Target: a helix-turn-helix DNA binding domain protein from Caudoviricetes.

Target sequence: MTTKIPAPRIPLSPLTAIENFLDVWGDPHLLYDIAGQLTCREFEALADLMLSLGADPGTVAEFEEAHASQDECGDMHCQCEHEECIKEREV

Starting nanobody, numbered sequentially along its chain: QLQLVESGGGLVQAGGSMRLSCAASGTIANYYLGWHRQAPGKQRELVARIANYVELVDDSVKGRFTISRDNTKNTVYLQMNSLKVEDTAVYYCAAKRNLSGGSGSDRQRYWGQGTQVTVSS

The structures and binding effects described here may be plausible, but all are computed predictions, not measurements.

## Round 1: Positions 49, 57 and 99

What does Arg49Lys/Val57Asp/Leu99Phe do to the starting nanobody?

The variant scores below the start, which remains the running best. CDR2 keeps a positive charge and adds a negative one, while CDR3 gains an aromatic ring. Neither design can be placed reliably on the target, so contacts cannot explain the difference.

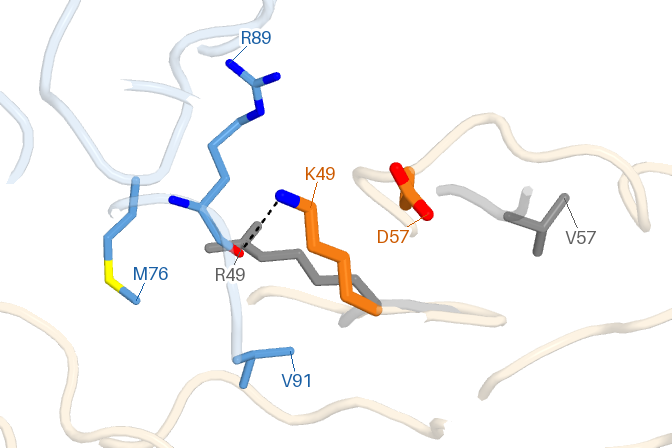
Overlay of Arg49Lys/Val57Asp with target Met76, Arg89 and Val91, showing old side chains in gray, new ones in orange and target residues in blue. The close-ups each come from a single predicted structure, whose polar contacts are dashed; the discussion ignores those that don't recur across predictions.

## Round 2: Positions 99 and 105

How does Leu99Tyr/Ser105Glu, within CDR3, fare?

The modelled interface improves, and this becomes the running best. The binder now takes up a defined position, with its Tyr99 against target Gly26, Asp27 and Pro28. Aromatic rings often sit well on proline, so tyrosine is the likelier contributor. Binder Glu105 makes no lasting contact, though the edits are not tested apart.

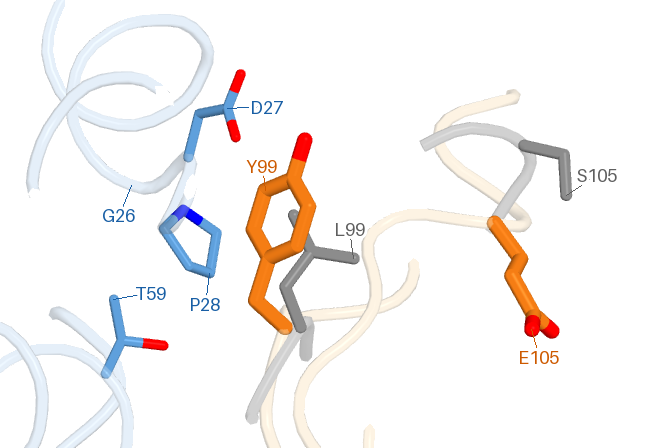
Leu99Tyr/Ser105Glu with target Gly26, Asp27, Pro28 and Thr59.

## Round 3: Positions 53, 100 and 102

What follows from Tyr53Gly/Ser100Val/Gly102Pro?

This design is expected to be a stronger binder, and all three edits carry forward. In CDR3, position 100 trades hydrogen bonds to target Asp56 for nonpolar packing on target Pro28. Binder Pro102 has no steady partner but may stiffen the loop. In CDR2, removing Tyr53 costs a hydrogen bond to the backbone of target Leu51. Binder Arg49 also takes over from Arg109 in a salt bridge to target Glu19. No single edit can be credited.

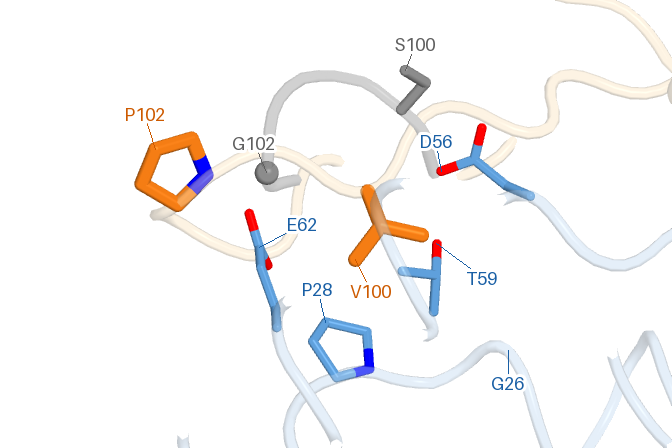
Ser100Val/Gly102Pro with target Pro28, Asp56, Thr59 and Glu62.

## Round 4: Positions 98 and 107

Does Asn98Ser/Arg107Tyr in CDR3 help or hurt?

The modelled interface deteriorates, so neither edit is kept. The shorter Ser98 only grazes target Asp56, where asparagine packed. Binder Arg107 donated a hydrogen bond to the backbone of target Asp23, whereas tyrosine merely brushes target Asp27. Losing a positive charge beside these acidic residues is a plausible cost.

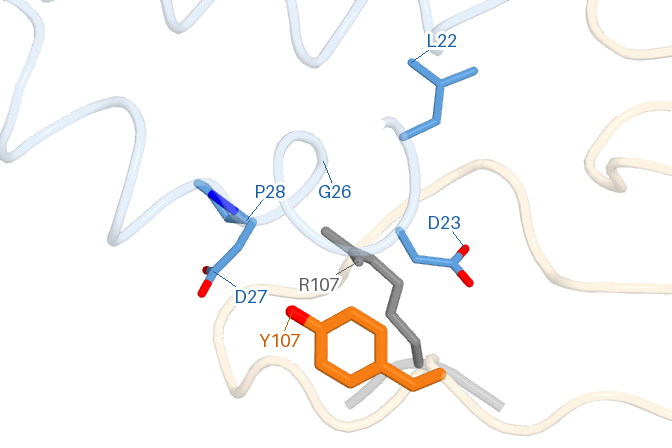
Arg107Tyr with target Leu22, Asp23 and Asp27.

## Round 5: Positions 100 and 107

What about the pairing Val100Pro/Arg107Tyr?

It scores below the running best and is dropped. Binder Pro100 rests on target Pro28, as valine did. Binder Tyr107 now hydrogen-bonds to target Asp27, but this apparently cannot replace arginine's charge and its bond to the target's Asp23 backbone. As in round 4, target Glu19 loses packing with binder Arg49 and pairs with binder Arg109.

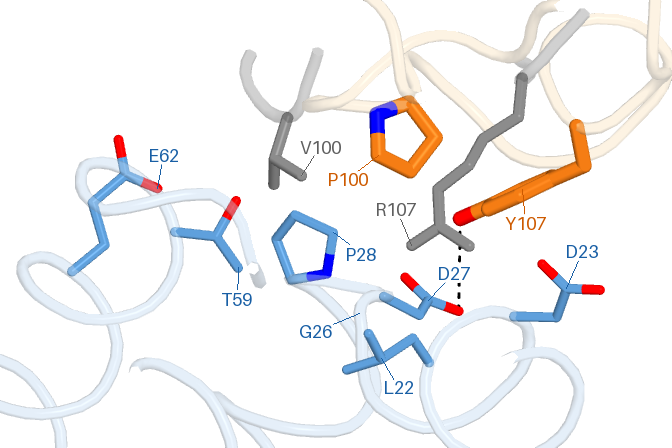
Val100Pro/Arg107Tyr with target Asp23, Asp27 and Pro28.

## Round 6: Positions 56, 96 and 107

How does the design respond to Leu56Phe/Lys96Thr/Arg107Glu?

It is expected to be a much weaker binder, and the running best stands. Previously, CDR2's Leu56 lay against target Leu15 and Ile18, while CDR3 held target Asp23 through a Lys96 salt bridge and an Arg107 hydrogen bond. The variant has no dependable binding geometry. Removing one positive charge and reversing another probably suits this acidic patch poorly, and phenylalanine may add crowding.

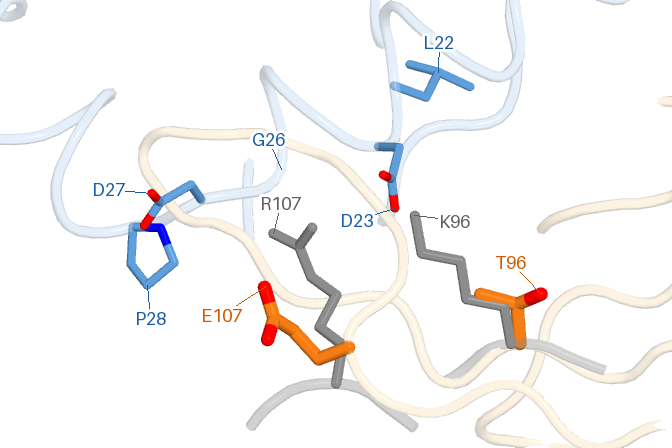
Overlay of Lys96Thr/Arg107Glu with target Leu22, Asp23 and Asp27.

## Round 7: Positions 54 and 98

Where does Val54Phe/Asn98Lys land?

It scores far below the running best and is set aside. CDR2's compact Val54 fitted against target Ser52, Leu53 and Gly54, and CDR3's Asn98 against target Asp56. Now the binder cannot be positioned with confidence. Lysine could in principle pair with aspartate, but either replacement may be too large for its site.

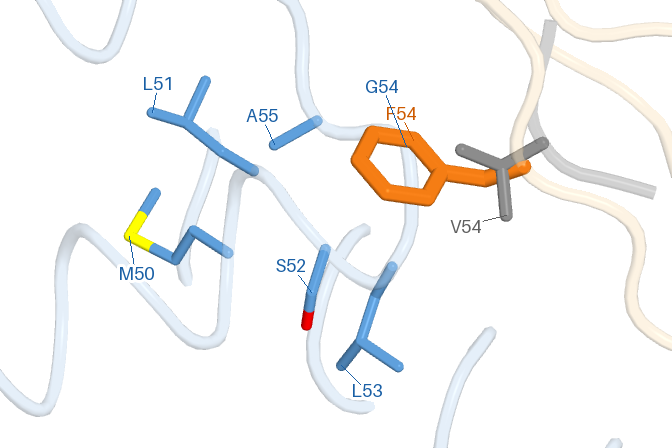
Overlay of Val54Phe with target Ser52, Leu53 and Gly54.

## Round 8: Positions 49, 56 and 101

What is the effect of Arg49Asn/Leu56Ile/Gly101Met?

The modelled interface deteriorates sharply, and the edits are discarded. Binder Arg49 formed a salt bridge with target Glu19 and a hydrogen bond to the target's Leu53 backbone; the short, neutral asparagine only skims target Leu15. Binder Ile56 preserves the packing on target Leu15 and Ile18, and binder Met101 finds no stable partner. Losing arginine's reach and charge is the most visible explanation, though it is not isolated.

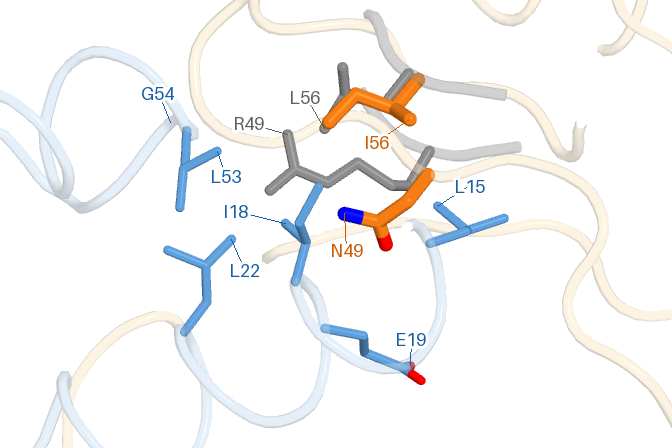
Arg49Asn/Leu56Ile with target Leu15, Ile18, Glu19 and Leu53.

## Round 9: Positions 54 and 56

What happens with Val54Tyr/Leu56Phe in CDR2?

The variant is expected to be a far weaker binder and is not kept. Valine's fit against target Ser52 to Gly54, and leucine's against target Leu15 and Ile18, give way to an uncertain placement. Together with rounds 6 and 7, this suggests that these surfaces accommodate aliphatic side chains more readily than bulky rings.

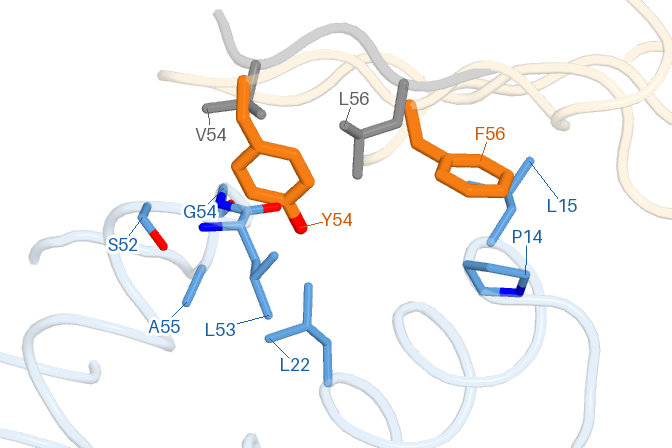
Overlay of Val54Tyr/Leu56Phe with target Leu15, Ser52, Leu53 and Gly54.

## Round 10: Positions 98 and 100

How does Asn98Ser/Val100Pro compare?

It scores about level with the running best, which stays in place. Binder Pro100 maintains the nonpolar contact with target Pro28, while binder Ser98 sits loosely by target Asp56 and Thr59. Each edit appeared earlier alongside Arg107Tyr, so their being tolerated here points to that tyrosine as the likely liability in rounds 4 and 5.

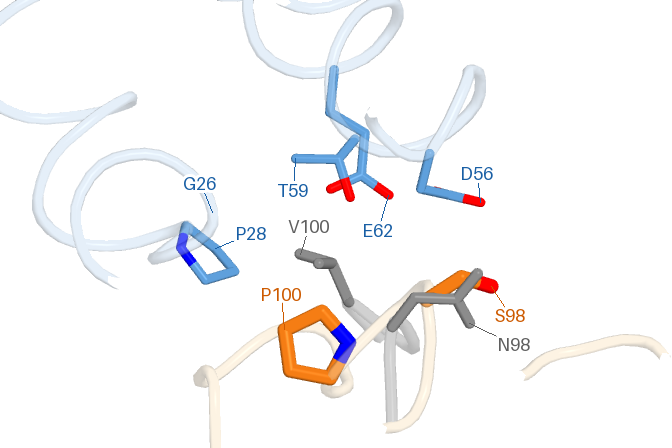
Asn98Ser/Val100Pro with target Pro28, Asp56 and Thr59.

## Round 11: Positions 29, 32 and 98

What comes of Ala29Ser/Tyr32Gln/Asn98Ser?

The modelled interface improves, giving a new running best. In CDR1, position 29 stays off the interface, and position 32 exchanges a hydrogen bond to the target's Asp56 backbone for a faint contact with target Asp23. Binder Ser98 packs against target Asp56, and neighbouring Tyr99 gains contacts with target Asp56, Gly58 and Thr59. Smaller side chains at 32 and 98 may let that ring settle closer, outweighing the loss of binder Arg49's salt bridge to target Glu19.

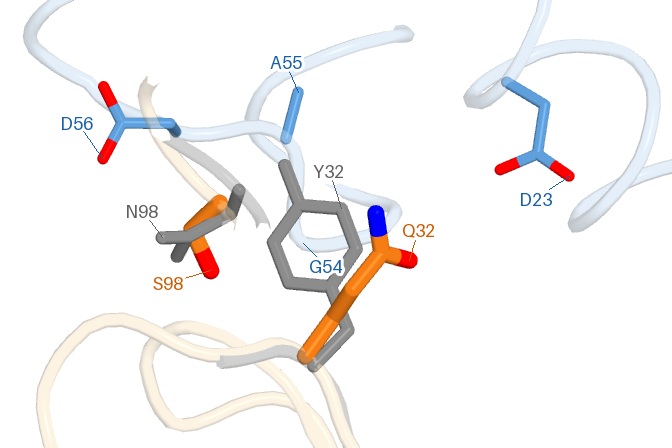
Tyr32Gln/Asn98Ser with target Asp23, Ala55 and Asp56.

## Round 12: Positions 52 and 109

What does Asn52Val/Arg109Phe change?

The design scores far below the running best and goes no further. CDR2's Asn52 hydrogen-bonded to the backbone of target Gly54 and Ala55, and CDR3's Arg109 formed salt bridges with target Glu19 and Asp23. Neither nonpolar side chain can supply such bonds, which probably explains why no convincing complex emerges.

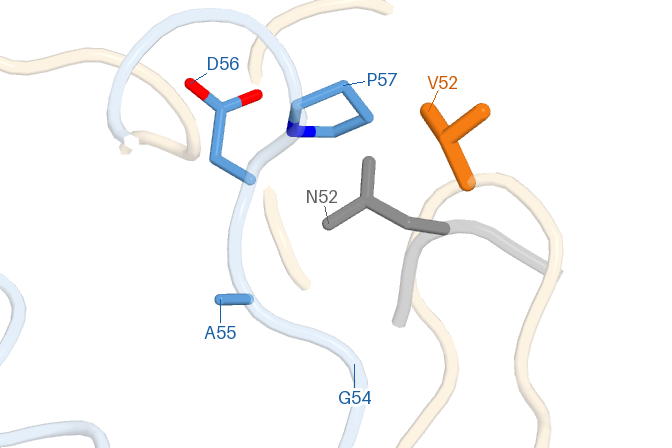
Asn52Val with target Gly54, Ala55, Asp56 and Pro57.

## Round 13: Positions 51 and 101

How does Ala51Val/Gly101Arg turn out?

The modelled interface deteriorates greatly, so the running best is unchanged. Both positions are marginal before and after, with 51 near target Gly54 and 101 near target Pro28, so their own contacts explain little. Elsewhere, binder Asn52 loses its packing on target Pro57, and binder Ser98 and Tyr99 lose theirs on target Asp56. The added bulk may displace both loops.

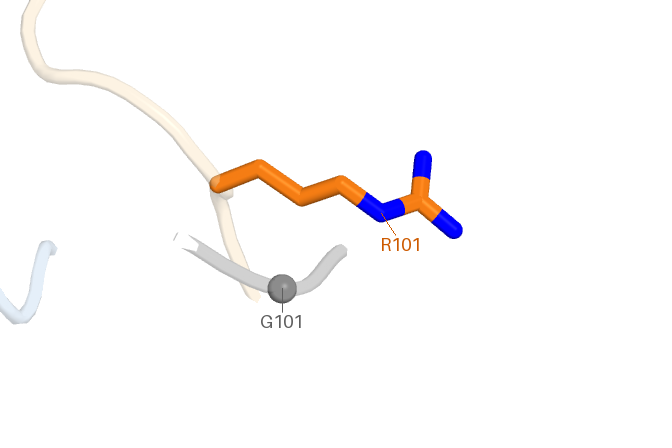
Overlay of Gly101Arg, with no target residue near enough to be drawn.

## Round 14: Positions 52, 56 and 103

Which way does Asn52Leu/Leu56Phe/Ser103Thr move the design?

It is expected to be a much weaker binder, and the edits are dropped. No reliable bound arrangement remains. Leucine resembles binder Asn52 in size but lacks the amide that bonded to target Gly54 and Ala55. Phenylalanine again replaces the leucine facing target Leu15 and Ile18. Either seems a likelier cause than the change at 103, where serine only brushed target Pro28 and His29.

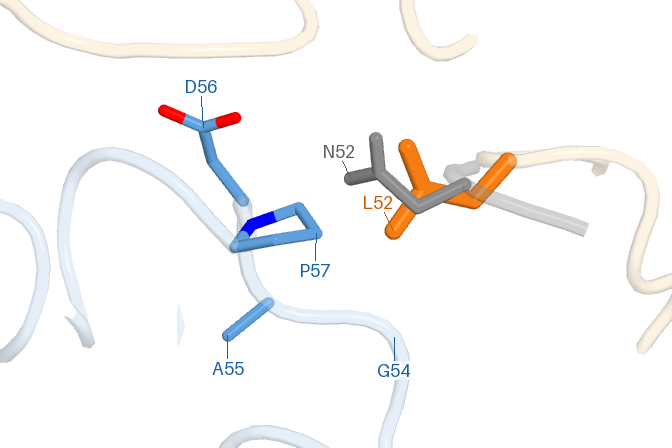
Asn52Leu with target Gly54, Ala55, Asp56 and Pro57.

## Round 15: Positions 98 and 101

What does Ser98Arg/Gly101Ser bring to CDR3?

The variant scores far below the running best and is not adopted. Binder Arg98 forms a salt bridge with target Asp56, where serine packed, and binder Ser101 makes no persistent contact. However, binder Tyr99 loses its packing on target Gly58 and Thr59 and its hydrogen bond to target Glu62. An attractive charge pair apparently cannot make up for unseating that ring, whichever edit moves it.

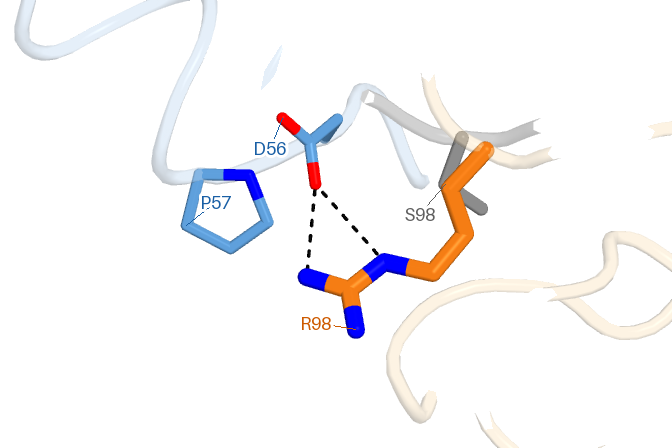
Ser98Arg with target Asp56 and Pro57.

## Round 16: Positions 52 and 54

How does Asn52Lys/Val54Gln in CDR2 perform?

The modelled interface deteriorates steeply, and the running best holds. Binder Lys52 loses asparagine's bonds to the backbone of target Gly54 and Ala55 and scarcely reaches target Asp56. Binder Gln54 only skims target Ser52 to Gly54, losing valine's snug fit. Long, flexible polar side chains seem poorly matched to this close approach.

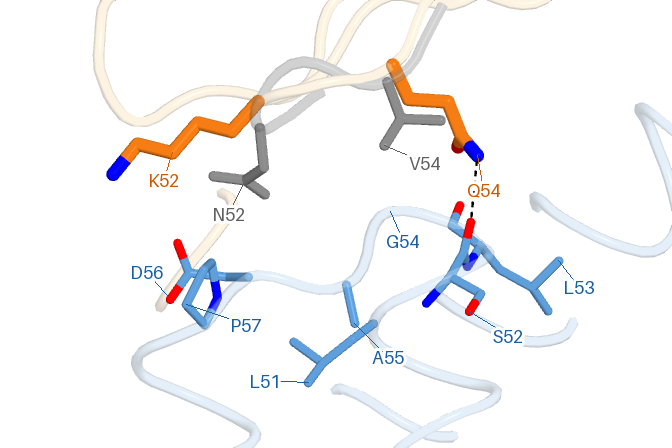
Asn52Lys/Val54Gln with target residues Leu51 through Pro57.

## Round 17: Positions 57, 100 and 102

What results from Val57Tyr/Val100Thr/Pro102Leu?

Predicted binding is essentially unchanged, and the edits are not carried forward. The more polar Thr100 loosens the binder's contact with target Pro28, while binder Leu102 settles against target Pro28 and His29, which proline only grazed. These changes may cancel. Position 57 makes slight contact with target Leu15 either way.

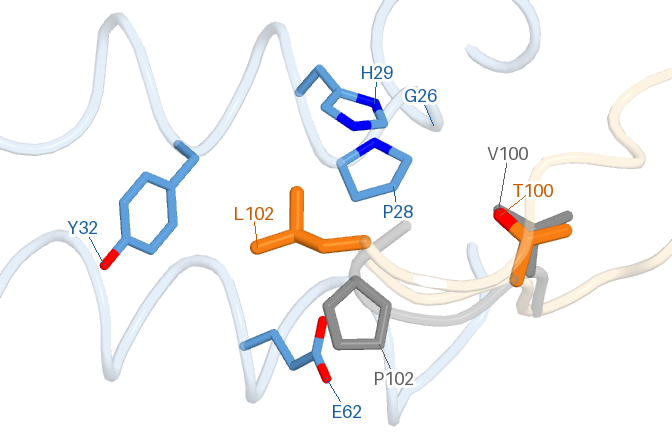
Val100Thr/Pro102Leu with target Pro28, His29 and Glu62.

## Round 18: Positions 57 and 103

Where does Val57Tyr/Ser103Tyr leave the design?

It is expected to be a stronger binder and becomes the running best. Where serine lightly touched target Pro28 and His29, binder Tyr103 hydrogen-bonds to that histidine through its own backbone. Binder Lys96 gains packing on target Asp23, and binder Ser98 gains a hydrogen bond to target Asp56. Since binder Tyr57 still hardly meets target Leu15, a better-seated CDR3 is the likelier reason, although neither edit is tested alone.

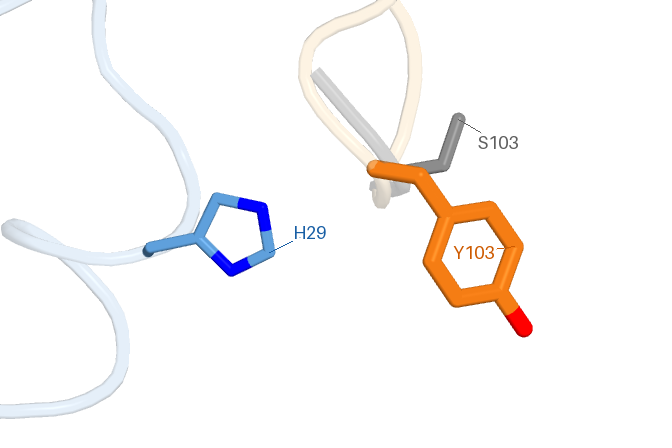
Ser103Tyr with target His29.

## What this target wants

The overall best is the round 18 design, which scores far above the start. It carries Ala29Ser/Tyr32Gln/Tyr53Gly/Val57Tyr/Asn98Ser/Leu99Tyr/Ser100Val/Gly102Pro/Ser103Tyr/Ser105Glu.

Final sequence: QLQLVESGGGLVQAGGSMRLSCAASGTISNYQLGWHRQAPGKQRELVARIANGVELYDDSVKGRFTISRDNTKNTVYLQMNSLKVEDTAVYYCAAKRSYVGPYGEDRQRYWGQGTQVTVSS

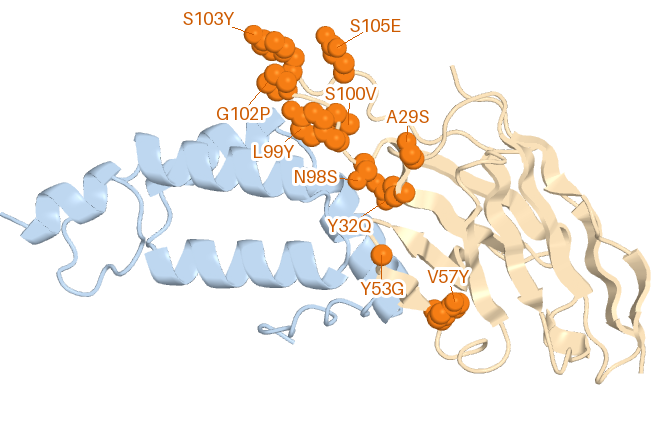
The final complex, with the target in pale blue, the binder in pale orange and side chains that differ from the start as orange spheres.

The predictions favor positive charge opposite the target's acidic helix. Binder Lys96 pairs with target Asp23, binder Arg109 with target Glu19 and Asp23, and binder Arg107 bonds to the target's Asp23 backbone.

In CDR2, they favor compact shapes: asparagine at 52 to bond with the backbone of target Gly54 and Ala55, valine at 54 against target Leu53 and Gly54, and leucine at 56 against target Leu15 and Ile18. Framework Leu46 adds packing on target Leu15 and Glu19.

In the middle of CDR3, they favor a small polar residue at 98 beside target Asp56, and tyrosine at 99 lying across target Asp56, Gly58 and Thr59 while bonding to Glu62. A compact nonpolar residue at 100 covers target Pro28, and the backbone of binder Tyr103 reaches target His29.

Because the edits came in groups, the cautions are inferences. The predictions argue against removing the binder's positive charges near the acidic helix, replacing Asn52, placing aromatic rings at 54 or 56, and putting long side chains at 98 or 101, even when a new salt bridge is on offer.